Client: The target is an HPt domain-containing protein from Paracoccaceae: MIDWARIEELKAEVGEDAVAEVVEIFFEEVDEAMAALGSAGTPDALADALHFLKGSAQNVGMSDVAGACAAQEVDVRAGRRTAVDLPAIQTALRSARTELIQRLP

The starting nanobody, numbered sequentially along its chain, is: QVQLVETGGGLVQPGGSLRLSCTASGFTFSGRIGTWYRQAPGKQRELVAVIGGNGGSTNYTDSVRGRFTISRDNTKNMVYLQMNSLKPEDTAVYYCNVIGLKSWGQGTQVTVSS

Here is the predicted structure of the unmutated complex.
């Protein structure tokens, strides 16, 4: 699910023709963060990576990605989770990317 | 109390280089997508470069790709723009920011002229 009100704010902020460039940076950061999640050696490193990804997703309107990250971050910090559910985050990300590509110029 | 301060602008000949610096107070760059924009006289402000929150990924407009490099140092709360092979069309006031922030600095003037 995309927060389209946030996407309109982003268009006004960076220019409509630059939104795709900003969104591409988020996808590249997610790829790096996903790799770091797979190699995280401590719960703190895992929680920090989820927090970072949550913040990036919120800034570009990817509310389902942010929600998946937030839920797992809470569980990691509470000691209820020791490994991230990467498929859940990847599914939310694929959905957000598809929706953005279909509706961005 | 949010402030952005751009420095490093100046007058330079075509083909020259400048390095711009961006200092923030009242917030931290860490975890935020950093940006550089420019505004030439009579034109709208345009995005020039963007850098991911921890500095791993960058993107640029086509007109500066290969010549400009954005970077960040989160421990110093700074973002930079290295500008090489400068051209007269790069003349503008340059502004830094982060995605989602509504405040702007004064900018720094870059003038490329023979």

Consultant: Every structure and outcome here comes from prediction, and no binding has been measured.

Client: The binder's Phe29, in CDR1, has no steady contact with the target. Would Phe29Ile change binding?

Consultant: Yes, it is predicted to weaken it, so the starting design remains the incumbent. Ile29 makes no steady contact either, but the binder's Asn59 loses the target's Glu21. The effect may be indirect, through loop shape.

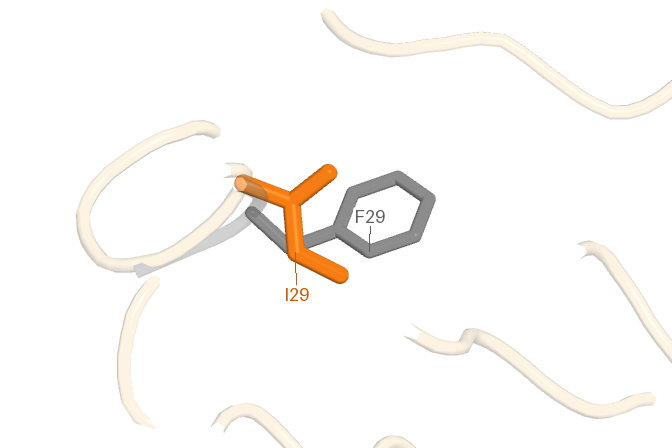
Phe29Ile is shown with the old side chain gray and the new one orange; target residues, blue in these close-ups, are too distant to appear. Dashes in these pictures mark polar contacts in a single prediction; the text counts only contacts that most of the models share.

Client: Gly56 in CDR2 also has no steady contact. Would you keep or drop Gly56Lys?

Consultant: Either way; predicted binding doesn't shift, and the incumbent stays. Lys56 only grazes the target's Glu32, probably too loosely for the opposite charges to matter, while the binder's Tyr37 gains a hydrogen bond to the backbone of target Glu13.

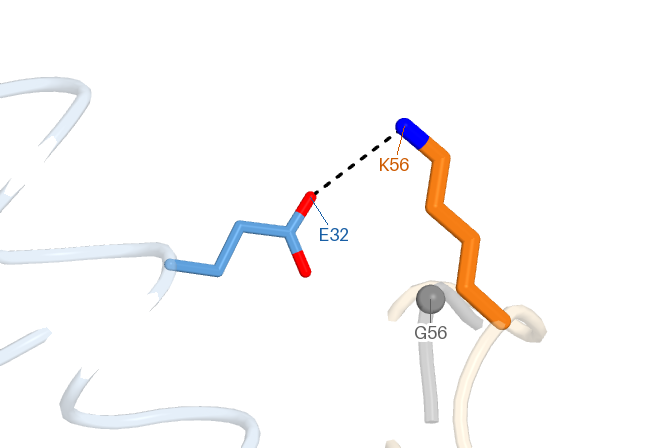
Gly56Lys is shown with the target's Glu32.

Client: Gly31 in CDR1 brushes the target's Phe52. Would Gly31Asn be preferred over the incumbent?

Consultant: No; neither is predicted to bind better, so we leave it. Asn31 rests against that ring, but a small polar side chain presumably gains little there.

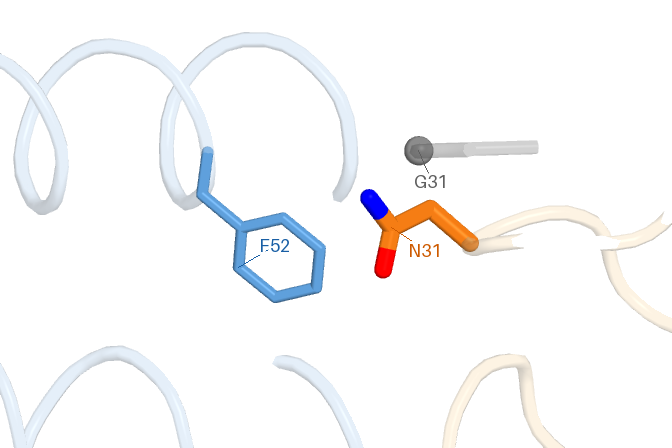
Gly31Asn is shown with the target's Phe52.

Client: In CDR3, Ile99 packs against the target's Leu10 and Val22, and Leu101 skims its Glu13. Does a variant with Ile99Lys and Leu101Gly hold on more tightly?

Consultant: Seemingly not; its predicted grip loosens sharply, with no reliable binding pose. Burying a charge among hydrophobic residues is a likely cost, though the glycine could also unsettle the loop.

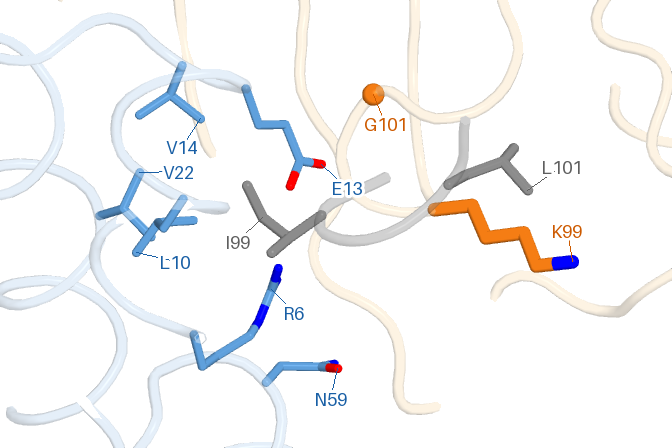
Ile99Lys and Leu101Gly are overlaid on the incumbent's pose, near target Leu10, Glu13, Val14 and Val22.

Client: Gly52 in CDR2 lightly touches the target's Ile25 and Glu29. With Gly52Ala plus Phe29Ile at the noncontacting CDR1 position, does the binder bind more tightly?

Consultant: No; predicted binding is far weaker, and the model cannot place the binder confidently. Phe29Ile alone cost less, which suggests that position 52 favors glycine's small size or backbone freedom.

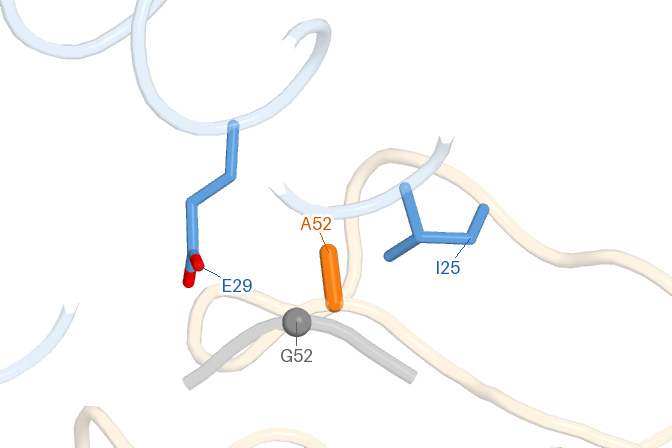
Gly52Ala is shown with the target's Ile25 and Glu29.

Client: The backbone of Gly100 in CDR3 hydrogen-bonds to the target's Glu13. Would Gly100Asn, again with Phe29Ile, make a difference?

Consultant: Yes, binding is expected to be much weaker, with no trustworthy pose. That again exceeds the cost of Phe29Ile alone, so the loop may need glycine to present its backbone to the glutamate.

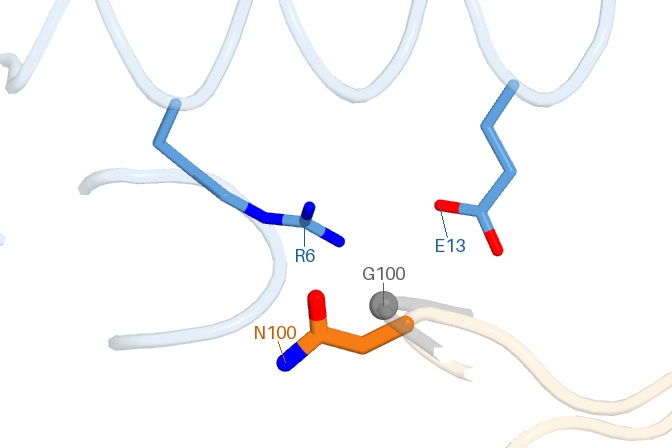
Gly100Asn is shown with the target's Arg6 and Glu13.

Client: Gly56Leu changes a residue without steady contacts, and Ile99Asn changes the one against target Leu10 and Val22. Keep the pair or drop it?

Consultant: Drop it; predicted binding suffers badly, and no convincing complex forms. The swaps aren't separated, but position 56 tolerated lysine, and both variants with a polar residue at 99 fare poorly. I suspect the loss of hydrophobic packing.

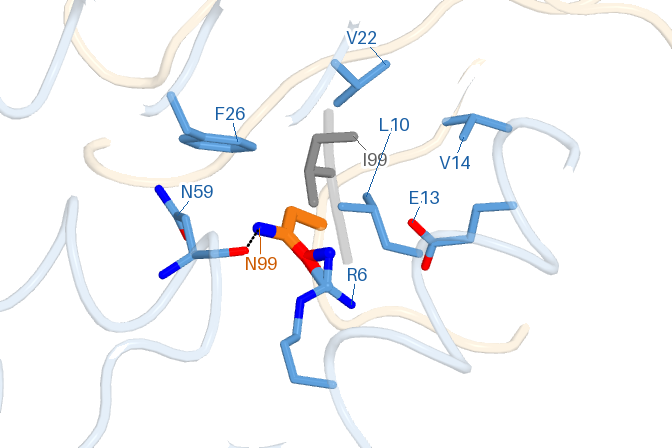
Ile99Asn is shown with target residues including Leu10, Val14, Val22 and Phe26.

Client: Gly53 in CDR2 makes a backbone hydrogen bond to the target's Glu29, and Val98 in CDR3 grazes its Glu13. Would Gly53Ile with Val98Pro be preferred?

Consultant: No, the incumbent is predicted to bind far better; the variant's placement is uncertain. Proline could distort the base of CDR3, or branched isoleucine could strain CDR2, and this pair can't tell us which.

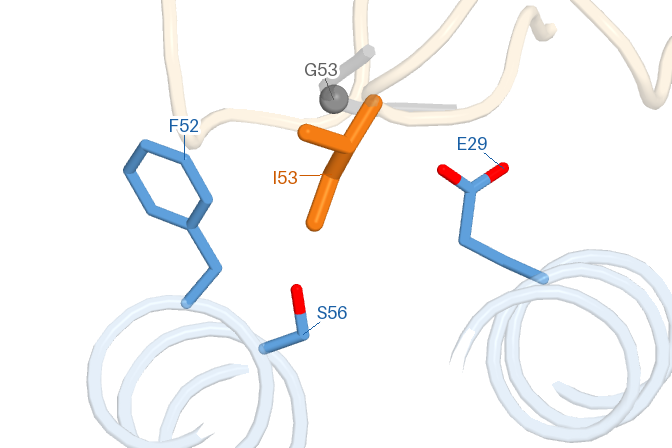
Gly53Ile is shown with the target's Glu29, Phe52 and Ser56.

Client: Gly31 just reaches the target's Phe52, and Gly52 its Ile25 and Glu29. Does Gly31Phe with Gly52Lys hold on more tightly?

Consultant: Seemingly not; the modelled grip loosens. Phe31 packs against target Phe52, while Lys52 lies against Ile25 and Glu29 and forms salt bridges with Glu28 and Glu32. Yet the binder's Ser57 loses target Glu28, and its Asn59 loses target Ile25. The charge pairs may only partly offset a disturbed CDR2, though Phe31 could share the blame.

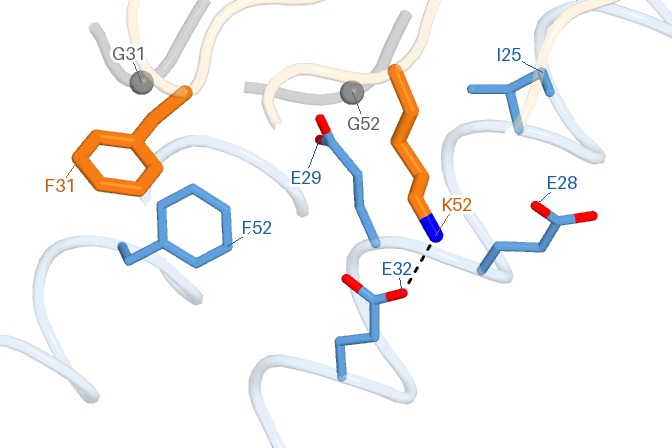
Gly31Phe and Gly52Lys are shown with the target's Ile25, Glu28, Glu29, Glu32 and Phe52.

Client: Take Gly53, with its backbone bond to target Glu29. Does Gly53Leu alone bind more tightly?

Consultant: No, predicted binding is essentially unchanged, and the incumbent stands. Leu53 keeps the bond and packs against target Glu29 and Ser56, and the binder's Asn54 and Gly56 add backbone bonds to that glutamate. Contacts with target Ala18 and Ile25 are lost elsewhere, perhaps cancelling the gain. Position 53 evidently has room for a side chain.

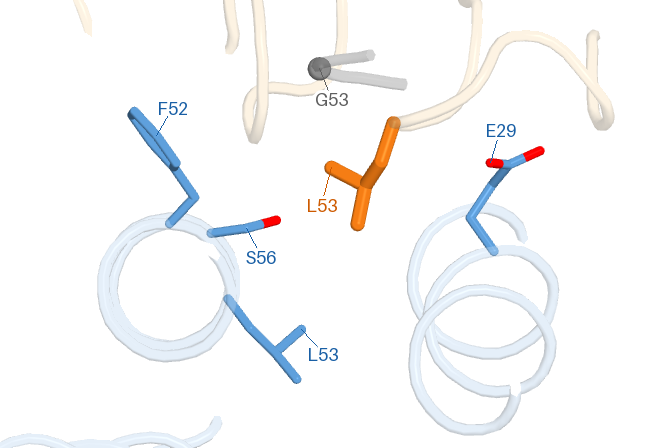
Gly53Leu is shown with the target's Glu29, Phe52, Leu53 and Ser56.

Client: The binder's Asn59, in CDR2, sits against the target's Glu21 and Ile25. Would Asn59Phe change binding?

Consultant: Yes, it is predicted to strengthen it, making this the new incumbent. Phe59 packs against target Ala18 and Glu21, and the ring probably covers their nonpolar carbons better than an amide could. In the framework, Tyr37 packs against target Glu13 and bonds to its backbone, and Leu47 shifts from target Ala18 to Val14. The binder's Gly100 does lose its bond to Glu13.

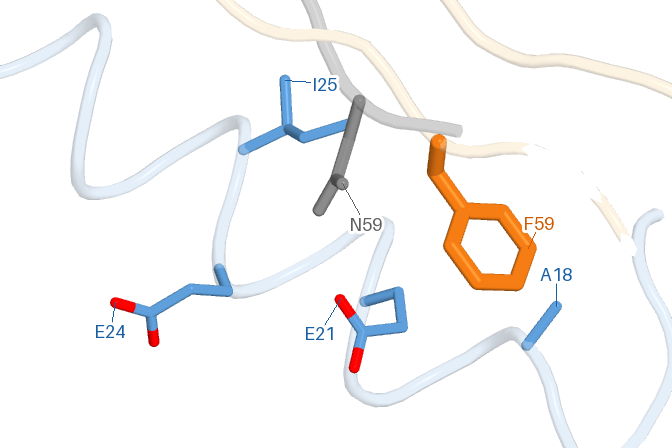
Asn59Phe is shown with the target's Ala18, Glu21, Glu24 and Ile25.

Client: Gly52 still sits lightly against target Ile25 and Glu29. Would you keep or drop Gly52Leu?

Consultant: Drop it; computed binding suffers greatly, leaving no dependable pose. This lone swap shows that the position itself is sensitive. Leucine probably crowds the helix or strains the loop, without the salt bridges that may have cushioned lysine.

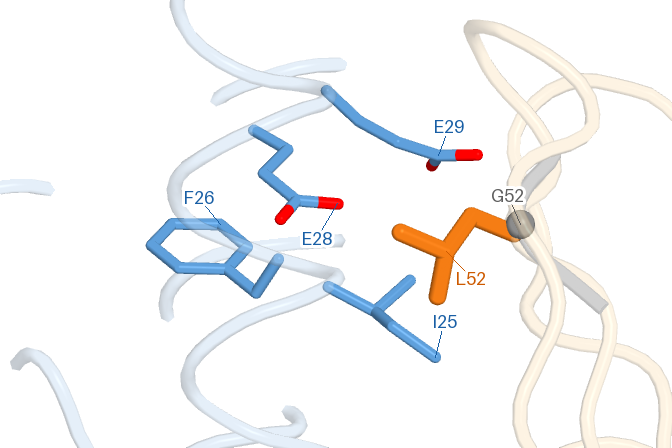
Gly52Leu is overlaid on the incumbent's pose, beside target Ile25, Phe26, Glu28 and Glu29.

Client: Ser30 in CDR1 brushes the target's Phe52. Would Ser30Glu be preferred?

Consultant: No; neither is expected to bind better, so serine stays. Glu30 has no steady contact and presumably faces solvent. The binder's Asn54 loses a backbone bond to target Glu29 at no apparent cost.

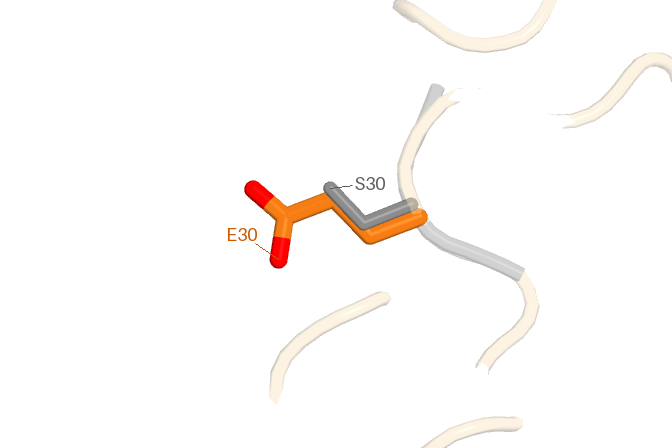
Ser30Glu is shown with no target residue close enough to draw.

Client: Ser30Thr changes that same lightly touching residue, and Val50Glu replaces a CDR2 residue packed against target Val22 and Ile25. Does this variant hold on more tightly?

Consultant: Seemingly not; its predicted grip is far looser, with no credible pose. Position 30 tolerated a bigger change, so the likelier cause is a carboxylate pressed against hydrophobic residues on an already acidic face.

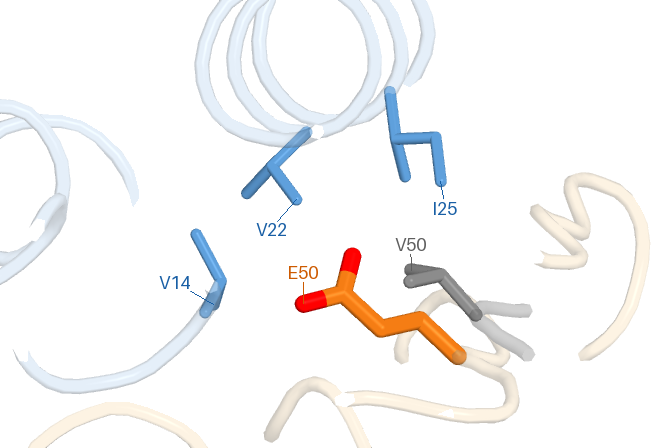
Val50Glu is shown with the target's Val14, Val22 and Ile25.

Client: In CDR2, Gly55 grazes target Glu29, while Ser57 packs against target Ile25 and hydrogen-bonds to Glu28. With Gly55Glu and Ser57Gly, is binding tighter?

Consultant: No; it is predicted to be weaker. Glu55 finds no steady partner, Gly57 offers only a backbone bond to target Glu28, and the binder's Asn54 loses its bonds to target Glu29 and Glu32. Removing the serine side chain or adding negative charge near those glutamates could each contribute.

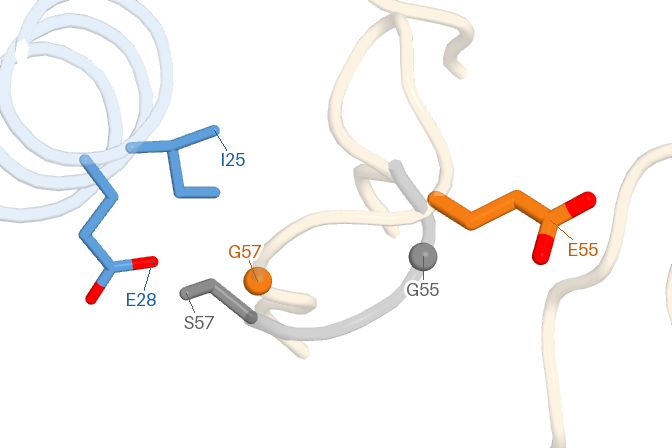
Gly55Glu and Ser57Gly are shown with the target's Ile25 and Glu28.

Client: Ile33 in CDR1 packs against target Ile25 and Phe26, and Phe59 against target Ala18 and Glu21. Would Ile33Pro with Phe59Ala change binding?

Consultant: Yes, modelled binding weakens. Pro33 retains only Phe26, and Ala59 touches Glu21 and Ile25. The binder's Arg65 gains a salt bridge to target Glu21, but Val50 and Ile99 both lose target Val22. Giving up the helpful ring is a plausible cost, and proline may add to it.

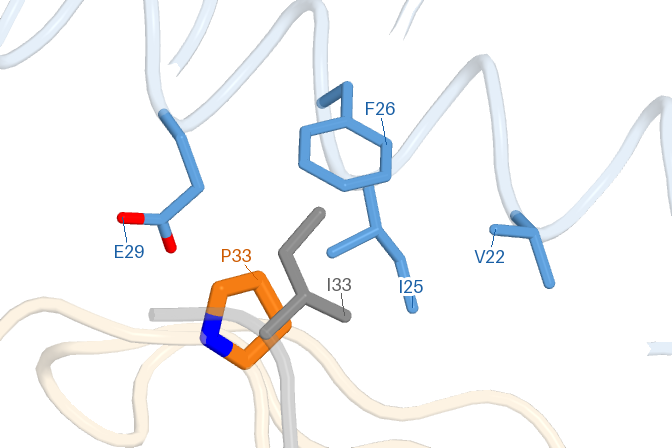
Ile33Pro is shown with the target's Val22, Ile25, Phe26 and Glu29.

Client: Gly52 skims target Ile25 and Glu29, and the backbone of Gly53 bonds to that glutamate. Keep or drop Gly52Leu with Gly53Lys?

Consultant: Drop it; predicted binding suffers severely, and no pose is reliable. Gly52Leu did that alone, so we learn only that Lys53 doesn't rescue it.

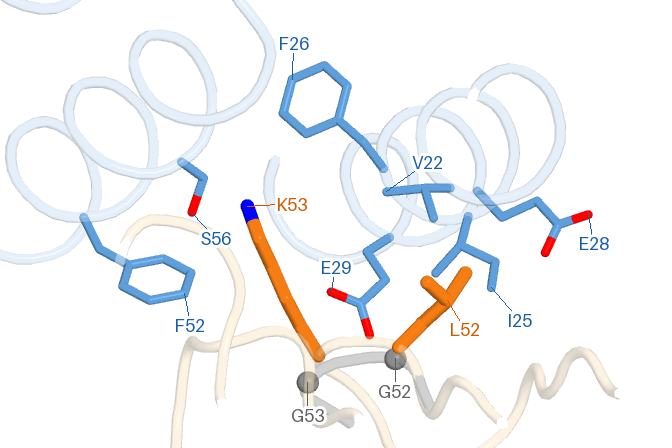
Gly52Leu and Gly53Lys are overlaid on the incumbent's pose, near target Ile25, Glu29 and Phe52.

Client: Ile33 lies against target Ile25 and Phe26, and Gly53 bonds to target Glu29. Would Ile33Leu with Gly53Asn be preferred?

Consultant: Yes, it is predicted to bind better and becomes the incumbent. Leu33 keeps both contacts and adds target Glu29; Asn53 keeps the backbone bond and reaches target Phe52. In CDR3, Ile99 trades target Val22 for Phe26, Gly100 regains target Glu13, and Lys102 forms a salt bridge with target Glu9. The binder may be seated better, though neither swap can take the credit alone.

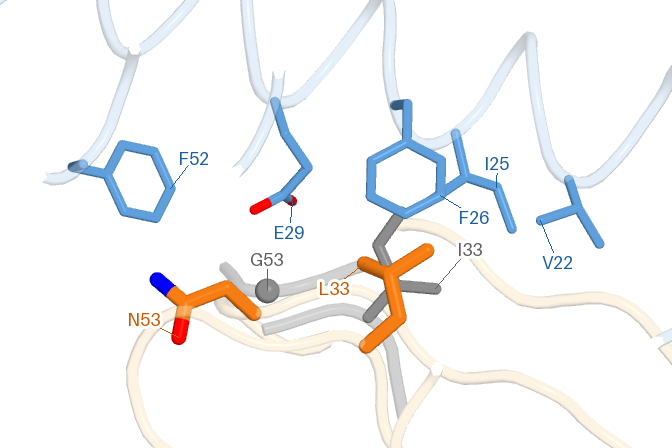
Ile33Leu and Gly53Asn are shown with the target's Ile25, Phe26, Glu29 and Phe52.

Client: Leu33 now packs against target Ile25, Phe26 and Glu29, while the binder's Phe29 has no steady contact. Does Phe29Ile with Leu33Thr hold on more tightly?

Consultant: Seemingly yes, by a large predicted margin, and it takes over as incumbent. Thr33 stays against target Phe26 and hydrogen-bonds to target Glu29 and Asn59. The binder's Ser30 gains a backbone bond to target His51, and Asn53 bonds to the backbone of target Phe52. Threonine's methyl and hydroxyl seem suited to this partly polar spot. Ile29 still has no steady contact and hurt on its own earlier, so Thr33 is the likelier driver, but the two may cooperate.

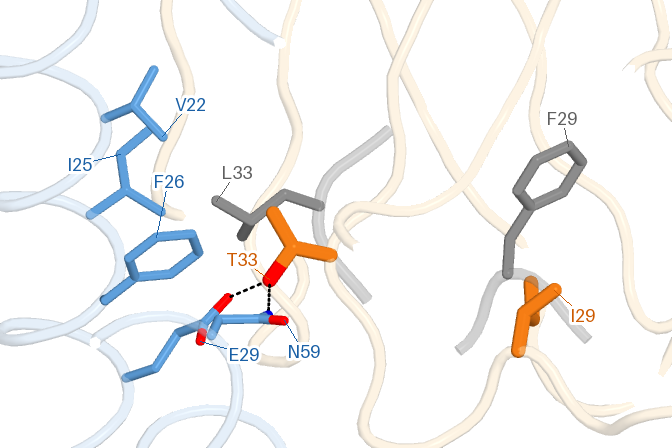
Phe29Ile and Leu33Thr are shown with target residues including Phe26, Glu29 and Asn59.

Client: Which design is best overall?

Consultant: That one, carrying Phe29Ile, Ile33Thr, Gly53Asn and Asn59Phe relative to the start. It is predicted to bind far better than the starting design, with a confidently modelled interface: QVQLVETGGGLVQPGGSLRLSCTASGFTISGRTGTWYRQAPGKQRELVAVIGNNGGSTFYTDSVRGRFTISRDNTKNMVYLQMNSLKPEDTAVYYCNVIGLKSWGQGTQVTVSS

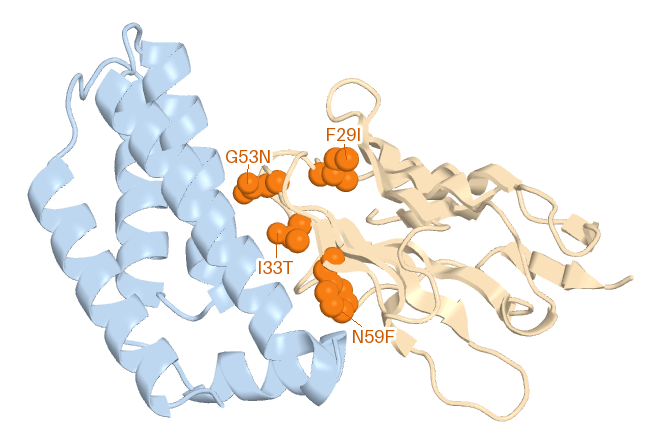
The final complex has the target pale blue, the binder pale orange, and side chains that differ from the start as orange spheres.

Client: What does this target want from a binder?

Consultant: The predictions favor hydrophobic side chains over its nonpolar helical surface: Ile99 against target Leu10 and Phe26, Val50 against Ile25, Leu47 against Val14, and aromatic Phe59 over Ala18 and Glu21.

Around that, they favor compact hydrogen-bonding residues: Thr33 for target Glu29 and Asn59, Asn53 for Glu29, Phe52 and Ser56, Asn54 for Glu32, and Ser57 for Glu28. The binder's Tyr37 and Gly100 hold target Glu13, and Lys102 pairs with Glu9.

They favor keeping glycine at binder position 52 and probably 100. Although the evidence comes from paired swaps, they argue against polar or charged residues at 99, an acid at 50, and proline at 33 or 98. Extra contacts alone, even salt bridges, need not improve predicted binding.